The target is CutA, a divalent-cation tolerance protein from Leptospira, and the binder is an antibody Fv.

Target sequence: MEQIQFIYITVKDTIEAERIARALVEERLVACANILPAVTSIYIWKNELQSDSEVLLFLKTKESLVDRAISRAKELHSYEVPCIVSYEAKNGNPDYLEWIRNSL

Starting design: VH: EVQLQQSGAELVKPGASVKLSCTASGFTGDELDIHWVKQRPEKGLEWIGRIFLSKGKTKYDPKFQDKATITADTSSNTAYLQLSSLTSEDTAVYYCAGGSAIFLKYWGQGTTLTVSS VL: DIQMTQSPASLSASVGETVTITCRASGNVDKFVAWYQQKQGKSPQLLVYNADFLADGVPSRFSGSGSGTQYSLKINSLQPEDFGSYYCQHDANYIFTFGGGTKLEIK

Computed backbone of the complex, before any changes:
């Protein structure tokens, strides 16, 4: 069974989140995308504290597609240094995990 | 539904340049990758390159990198293919195609380019 | 650089027959293979993407399969409208390569 991976992405707004999500789902690089419309991002940039309103994009795919999905998301992303990070799904509902595999 | 409309046939002399166009319509806020594909008479398909229409980012097949320039005008949703230093080997039908970065869902009708003395 | 070797280059078959066209990659393409149909005088049309997903509106008599370096397009019960040229295509890091094509003619 190929391992399932999640990809965590922050984007500037919902329009960009939907654009990235639609492209990756239609290209079958991810099986599913969740868009959470509000996140506050706090970080230091060029030695100044930042507080930005962003959107969270959460993608679900399989291990063999992660690098392609990250590369495509980066290409579509508006930021110079976008937050795109993968996480391993250690356990899950086997029917849902199998659905992810069969969608790809 | 996305539709791709290409410019009309061209008859040009060797050594000249030509600029072909492809106008996209029918998309609703989605990103659009436009690809250019060459087909010489009775030959197969050759990929030239693509452009991500909204950002102008391009990729080319290395063998076309000195022959072709792909540009875009986002205000009119139009991609362009410019071919330089034309020879008889450039006589072909040129298609624009799109829908994604990895497969070509939508195709234009093709533009015939004839390079003749 | 991955090369796509498509075979056969031409194929004669009768209506009602089943045919298979193959495409062999010089390296692993991870199922990023698409198939296109081109009828004479027309633009190509997408049939299959990502090796085995059928494009919208394509009849179910078409199917794609394969993994690693070998991929196939199968056409069950050929119809008169299926005659034409077929091309496989892969991408590596978003650079596309087409196979050489297969001309499918009526016997």
């Amino acid at each position: 069974m190929e391992q399932i991976q999640f990809i965590y992405i922050t984007v500037k707004d919902t329009i960009e989140a939907e654009r990235i999500a639609r492209a990756l789902v239609e290209e079958r690089l991810v099986a599913c995308a969740n868009i959470l419309p509000a996140v506050t991002s706090i970080y230091i940039w060029k030695n100044e504290l930042q507080s930005d309103s962003e959107v969270l994009l959460f993608l679900k795919t399989k291990e063999s597609l992660v690098d392609r999905a990250i590369s495509r998301a980066k290409e579509l992303h508006s930021y110079e240094v976008p937050c795109i990070v993968s996480y391993e799904a250690k356990n899950g509902n086997p029917d849902y995990l199998e659905w992810i595999r069969n969608s790809l | 539904e996305v539709q791709l409309q290409q410019s009309g046939a061209e008859l040009v002399k060797p050594g000249a340049s030509v600029k072909l166009s492809c106008t996209a319509s029918g998309f609703t806020g989605d990103e659009l990758d436009i690809h250019w594909v060459k087909q010489r008479p009775e030959k197969g398909l050759e990929w030239i390159g693509r452009i991500f229409l909204s950002k102008g980012k391009t990729k080319y097949d290395p063998k076309f990198q000195d022959k072709a320039t792909i540009t875009a005008d986002t205000s009119s949703n139009t991609a362009y293919l410019q071919l330089s230093s034309l020879t008889s080997e450039d006589t072909a039908v040129y298609y624009c195609a799109g829908g994604s970065a990895i497969f070509l869902k939508y195709w234009g009708q093709g533009t015939t380019l004839t390079v003749s003395s | 650089d991955i090369q796509m070797t498509q075979s056969p280059a031409s194929l004669s078959a009768s209506v009602g027959e089943t045919v298979t066209i193959t495409c062999r990659a010089s390296g692993n393409v991870d199922k990023f293979v698409a198939w296109y149909q081109q009828k004479q005088g027309k633009s190509p049309q997408l049939l299959v993407y990502n090796a085995d997903f059928l494009a919208d509106g394509v009849p179910s008599r078409f199917s794609g399969s394969g993994s690693g370096t070998q991929y196939s397009l199968k056409i069950n019960s050929l119809q008169p409208e299926d005659f034409g040229s077929y091309y496989c295509q892969h991408d590596a890091n978003y650079i596309f390569t087409f196979g050489g094509g297969t001309k499918l003619e009526i016997k």

The site is largely helical and highly charged. It includes basic R19, R28, R68 and R72, acidic E26, E27 and E75, and nonpolar L29, L65, L76 and L104. Numbering runs sequentially along each chain, without an antibody scheme. Binder residues are marked heavy-chain or light-chain, and unmarked residues are the target's.

All structures and binding effects here are computed, with no experimental measurement behind them. Each variant is built on the running best, initially the starting design, and its edits carry forward only if it comes out ahead.

The first edit is light-chain F to L at position 53, in CDR-L2, where the ring rests against R28 and L104. It is predicted to destabilize the complex greatly. The variant cannot be placed reliably, so its contacts are unknown. Leucine is also nonpolar, but may lack the flat face that suits an arginine neighbor.

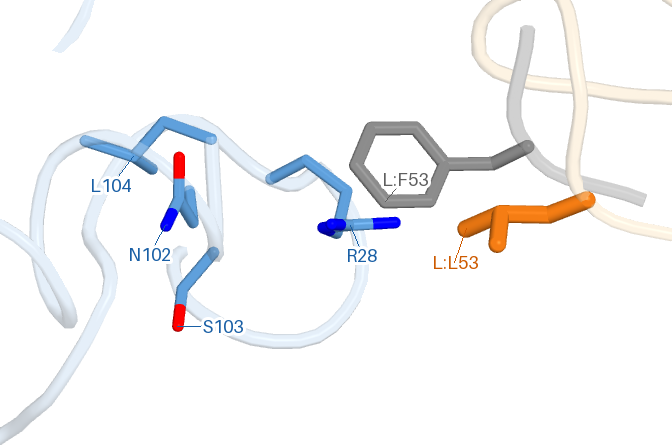
Light-chain F to L at position 53 near R28 and L104, with the old side chain gray, the new one orange and target residues blue, as in all close-ups. The close-ups each come from a single predicted structure, whose polar contacts are dashed; the discussion ignores those that don't recur across predictions.

Light-chain F to R at position 32 replaces a CDR-L1 ring lying against L29, L65 and R68. This is a predicted loss, again without a dependable pose. A positive charge probably fits poorly among leucines and another arginine.

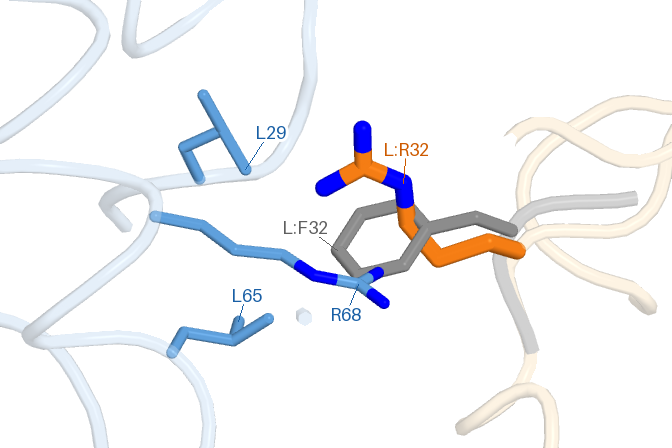
Light-chain F to R at position 32, with L29, L65 and R68.

The next variant combines heavy-chain D to S at position 33 with light-chain Y to R at position 49. The aspartate forms a salt bridge with R72, close to the like-charged E27; the framework tyrosine contacts and hydrogen-bonds to R28. The pair falls far behind in the prediction, and its placement is uncertain. Either removing the bridge or putting a positive charge beside R28 could be responsible.

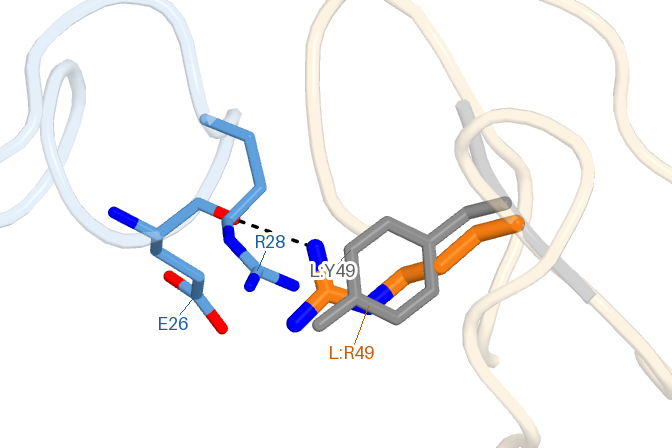
Light-chain Y to R at position 49, with E26 and R28.

Heavy-chain E to D at position 31 shortens a CDR-H1 side chain touching R19, while light-chain F to A at position 53 removes the ring from R28 and L104. Together they are predicted to weaken binding. The aspartate gains a salt bridge with R19, but the alanine only grazes R28, and CDR-H3 loses contacts with E27. The new bridge apparently cannot offset these losses.

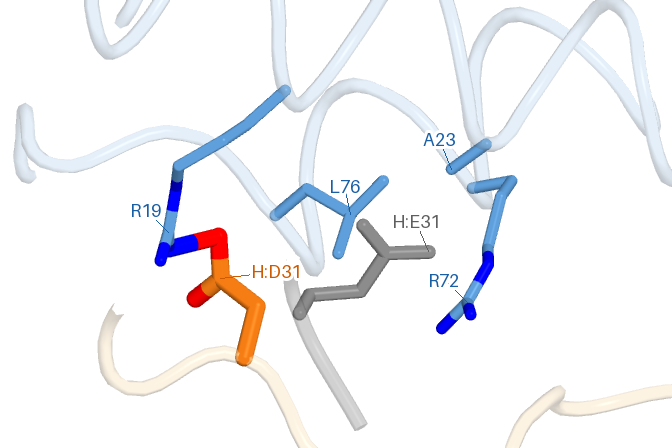
Heavy-chain E to D at position 31, with R19, A23, R72 and L76.

Heavy-chain E to S at position 31 is paired with heavy-chain F to L at position 52, in CDR-H2. The old residues touch R19 and L76, respectively. The variant comes out ahead in the prediction and becomes the running best. Serine still touches R19, leucine meets both E75 and L76, and heavy-chain K55 hydrogen-bonds to the E75 backbone in place of heavy-chain K57. Smaller side chains may let these loops settle better, though neither edit can be credited separately.

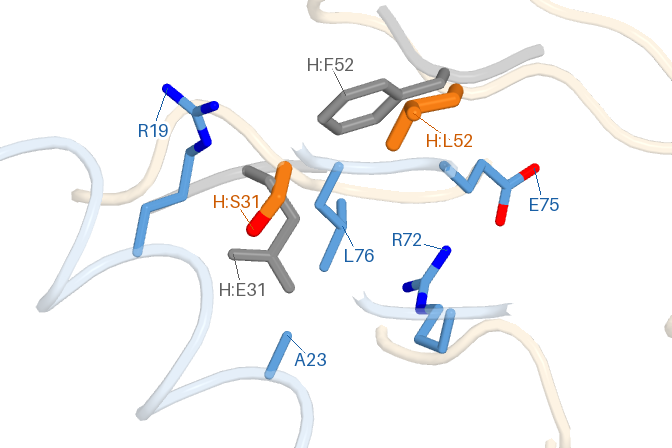
Heavy-chain E to S at position 31 and F to L at position 52, with R19, E75 and L76.

In CDR-H3, heavy-chain A101 touches R72 and hydrogen-bonds through its backbone to E27. Heavy-chain A to I at position 101 comes with light-chain F to V at position 53, the ring against R28 and L104. The result is a large predicted loss. Isoleucine reaches L29 and R72 but loses the hydrogen bond, and valine scarcely meets the ring's partners. Either change could explain it.

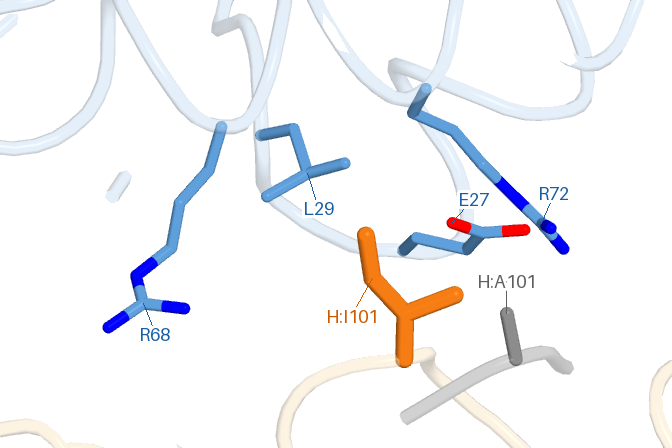
Heavy-chain A to I at position 101, with E27, L29, R68 and R72.

Light-chain Y to D at position 49 puts an acid where the tyrosine contacts and hydrogen-bonds to R28. This is predicted to weaken binding greatly. A salt bridge with R28 forms, but hydrogen bonds to E27 from heavy-chain A101 and light-chain N50 disappear. Charge pairing seems a poor substitute for the ring's broad contact.

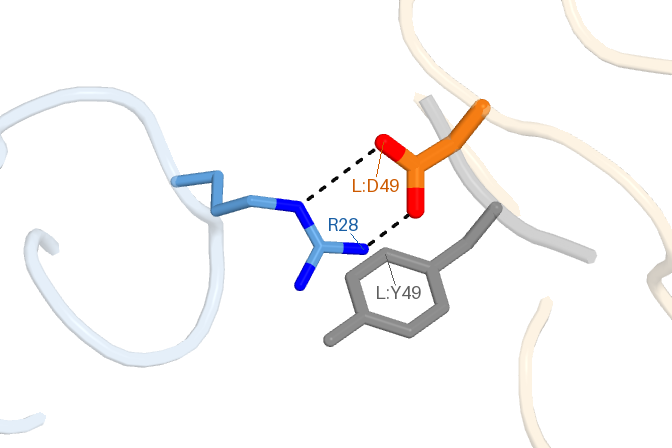
Light-chain Y to D at position 49, with R28.

Heavy-chain L to N at position 52 and heavy-chain A to S at position 101 add polarity where leucine meets E75 and L76 and alanine meets E27 and R72. The variant comes out behind in the prediction. Serine keeps the backbone bond to E27 and adds a hydrogen bond to R72, whereas asparagine only brushes R72 and L76. Lost nonpolar packing is a plausible cause, though the edits are not separated.

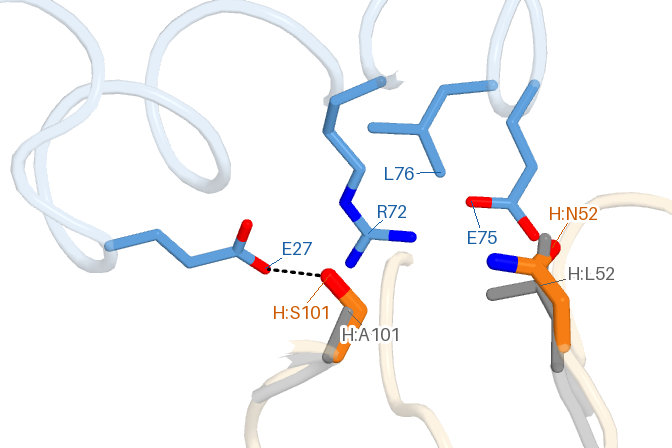
Heavy-chain A to S at position 101 and L to N at position 52, with E27, R72, E75 and L76.

Heavy-chain F to K at position 103 replaces a ring against E27, and light-chain Y to D at position 94 replaces a CDR-L3 hydrogen bond to the R72 backbone. The combination is predicted to destabilize the complex. Aspartate forms a salt bridge with R68, but lysine lands near that same arginine, and heavy-chain A101 loses its hold on E27 and R72. Repulsion and lost packing may both contribute.

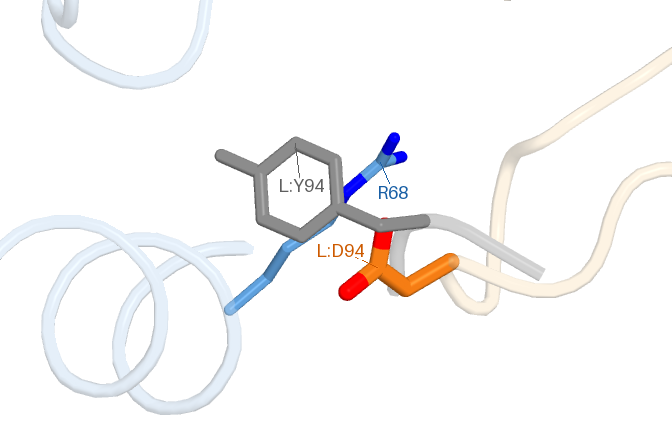
Light-chain Y to D at position 94, with R68 and the old binder overlaid on the new pose.

Heavy-chain A to N at position 101 enlarges the residue that meets E27 and R72. A predicted loss follows. Asparagine still touches R72 and hydrogen-bonds to E75, but the backbone bond to E27 is gone, suggesting that the larger side chain shifts the loop.

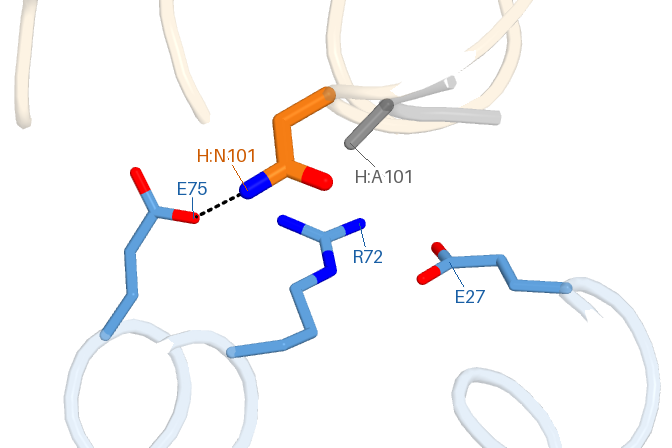
Heavy-chain A to N at position 101, with E27, R72 and E75.

Heavy-chain A to T at position 101, beside E27 and R72, joins light-chain F to I at position 53, beside R28 and L104. The pair is predicted to destabilize the complex severely. Threonine touches R72 without the bond to E27, and isoleucine has only a faint contact with L104. Both branched side chains may fit poorly.

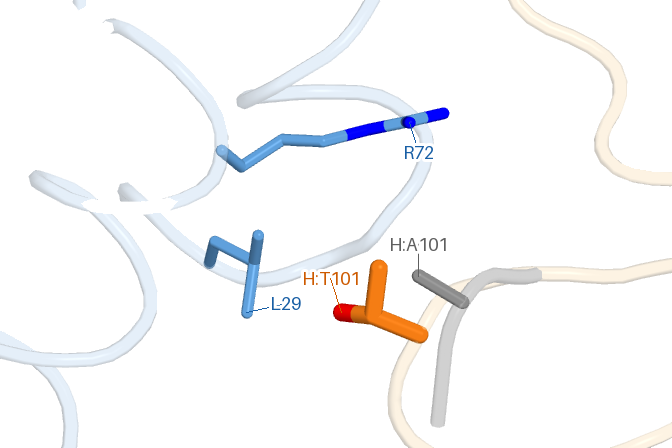
Heavy-chain A to T at position 101, with L29, R72 and the old binder overlaid on the new pose.

Heavy-chain S to R at position 100 lengthens a CDR-H3 residue that only skims E27. It comes out behind in the prediction. Arginine touches E27 and forms a salt bridge with E26, yet also approaches R72, and heavy-chain A101 loses its bond to E27. With opposite charges so close together on the target, a long charged side chain probably meets repulsion along with attraction.

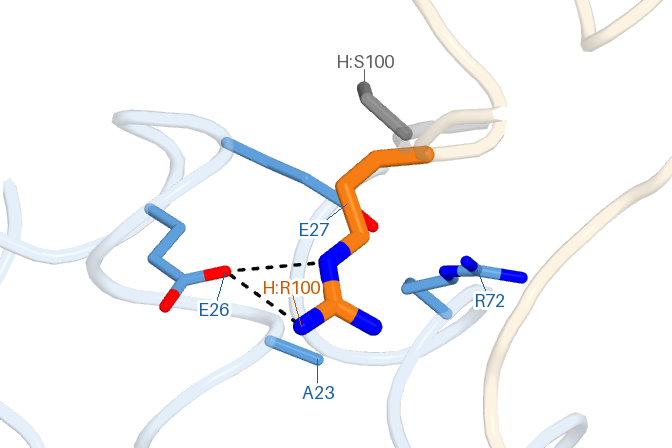
Heavy-chain S to R at position 100, with E26, E27 and R72.

Light-chain F to I at position 53 now accompanies light-chain Y to S at position 94, replacing the ring against R28 and L104 and the hydrogen bond to the R72 backbone. This is predicted to weaken binding. Isoleucine hardly reaches R28, and serine makes no lasting contact. A new salt bridge from light-chain D30 to K62 apparently does not compensate.

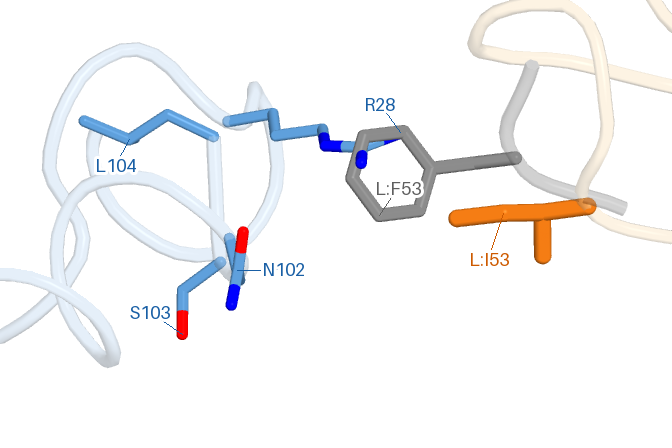
Light-chain F to I at position 53, with R28, S103 and L104.

Light-chain Y to F at position 49 removes only the hydroxyl from the residue that contacts and hydrogen-bonds to R28. The prediction is essentially unchanged, and the running best keeps tyrosine. Phenylalanine still lies against R28 without the hydrogen bond. Set beside the aspartate variant, this suggests that the ring is what matters.

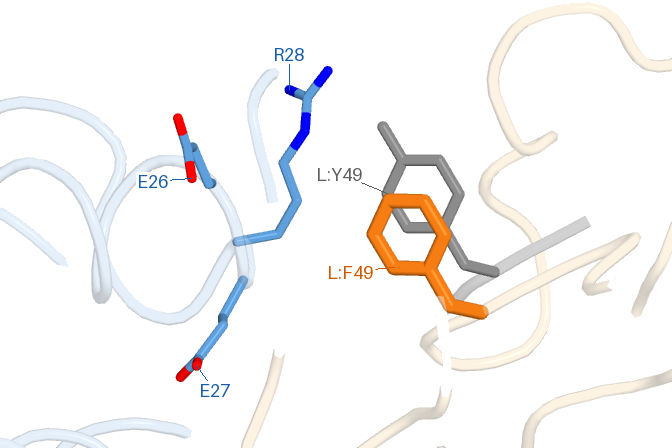
Light-chain Y to F at position 49, with E26, E27 and R28.

Heavy-chain I to Y at position 102 alters a CDR-H3 residue resting against E27. It is predicted to strengthen binding and becomes the running best. Tyrosine spans E27, L29 and R68, while light-chain D91 gains a backbone hydrogen bond to R68 and light-chain Y94 gains contacts with S71 and E75. The broad ring with its polar tip likely suits this partly nonpolar, partly charged surface.

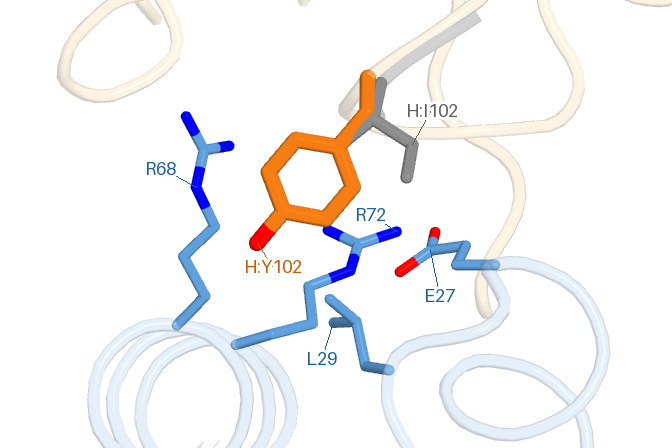
Heavy-chain I to Y at position 102, with E27, L29, R68 and R72.

Light-chain D to A at position 30 changes a CDR-L1 residue with no persistent target contact. The outcome is a predicted loss. Alanine makes no steady contact either, although heavy-chain A101 loses its bond to E27. Direct contacts do not explain this result.

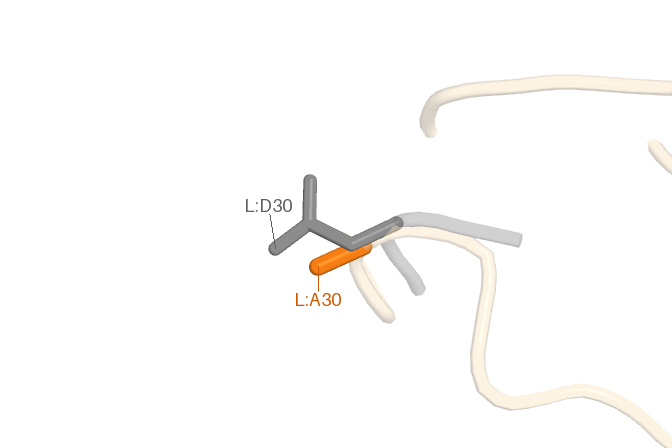
Light-chain D to A at position 30, with no target residue close enough to draw.

Light-chain F to I at position 53 is now made alone, at the ring against R28 and L104. It falls far behind in the prediction. Isoleucine just grazes L104, and heavy-chain contacts with R19, E27 and E75 are lost. As with leucine, nonpolar character appears insufficient without the aromatic face.

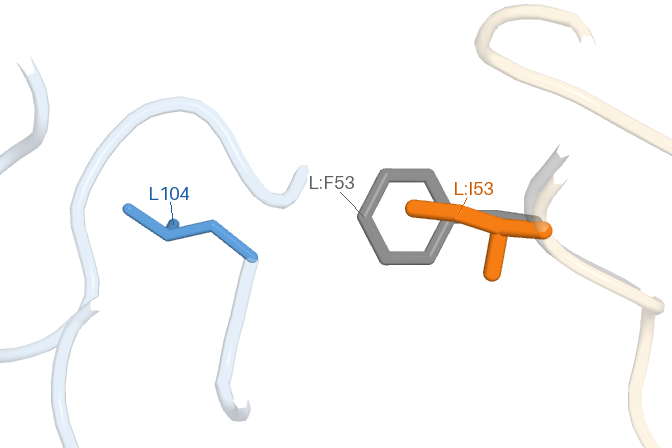
Light-chain F to I at position 53, with L104 and the old binder overlaid on the new pose.

Heavy-chain A to T at position 101 is also made alone, where alanine meets E27 and R72. It brings a large predicted loss. Threonine keeps the R72 contact but loses the backbone bond, and heavy-chain Y102 leaves E27. Isoleucine and asparagine also lose this bond while serine keeps it, which suggests that space is tight.

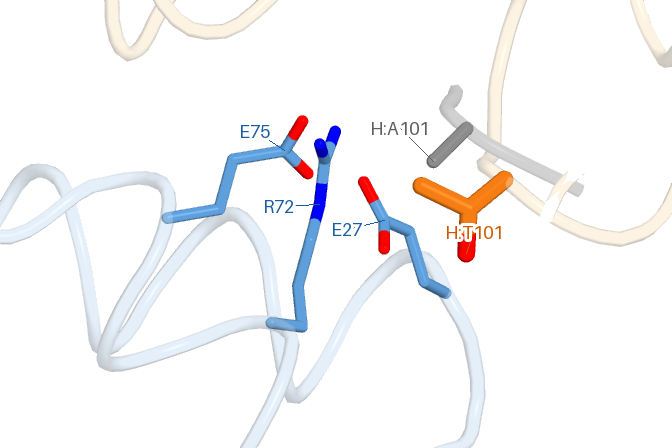
Heavy-chain A to T at position 101, with E27, R72 and E75.

The overall best carries heavy-chain E to S at position 31, F to L at position 52 and I to Y at position 102. It comes out far ahead of the starting design in the prediction, with moderate confidence in the modelled interface.

Final design: VH: EVQLQQSGAELVKPGASVKLSCTASGFTGDSLDIHWVKQRPEKGLEWIGRILLSKGKTKYDPKFQDKATITADTSSNTAYLQLSSLTSEDTAVYYCAGGSAYFLKYWGQGTTLTVSS VL: DIQMTQSPASLSASVGETVTITCRASGNVDKFVAWYQQKQGKSPQLLVYNADFLADGVPSRFSGSGSGTQYSLKINSLQPEDFGSYYCQHDANYIFTFGGGTKLEIK

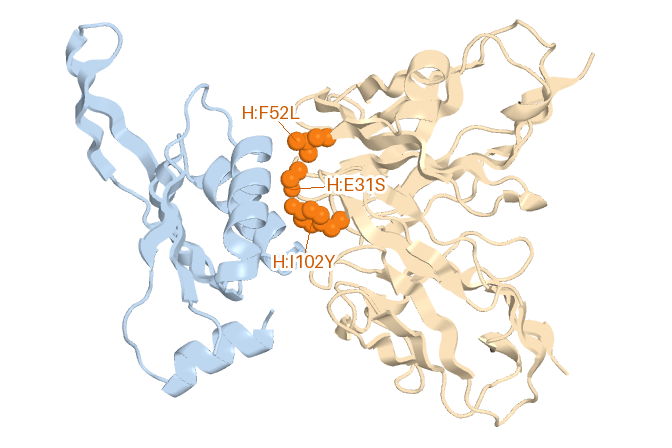
The whole final complex, with the target pale blue, the binder pale orange and side chains that differ from the start as orange spheres.

For this target, the predictions favor aromatic rings laid against arginines and leucines: light-chain F53 at R28 and L104, light-chain Y or F at position 49 against R28, light-chain F32 at L29, L65 and R68, and heavy-chain Y102 across E27, L29 and R68. They favor a small residue at heavy-chain position 101, preserving its backbone bond to E27, and heavy-chain S31 and L52 as a pair beside R19 and L76. Salt bridges from heavy-chain D33 to R72, heavy-chain R50 to E75 and light-chain D91 to R68 persist in the final model, though none is tested alone.

The predictions disfavor aliphatic replacements at light-chain position 53, charges at light-chain positions 32 and 49, bulk at heavy-chain position 101, arginine at heavy-chain position 100 and alanine in place of light-chain D30. Although the site is rich in charge, new salt bridges bring no predicted gain when they come at the expense of ring packing or the backbone bond to E27.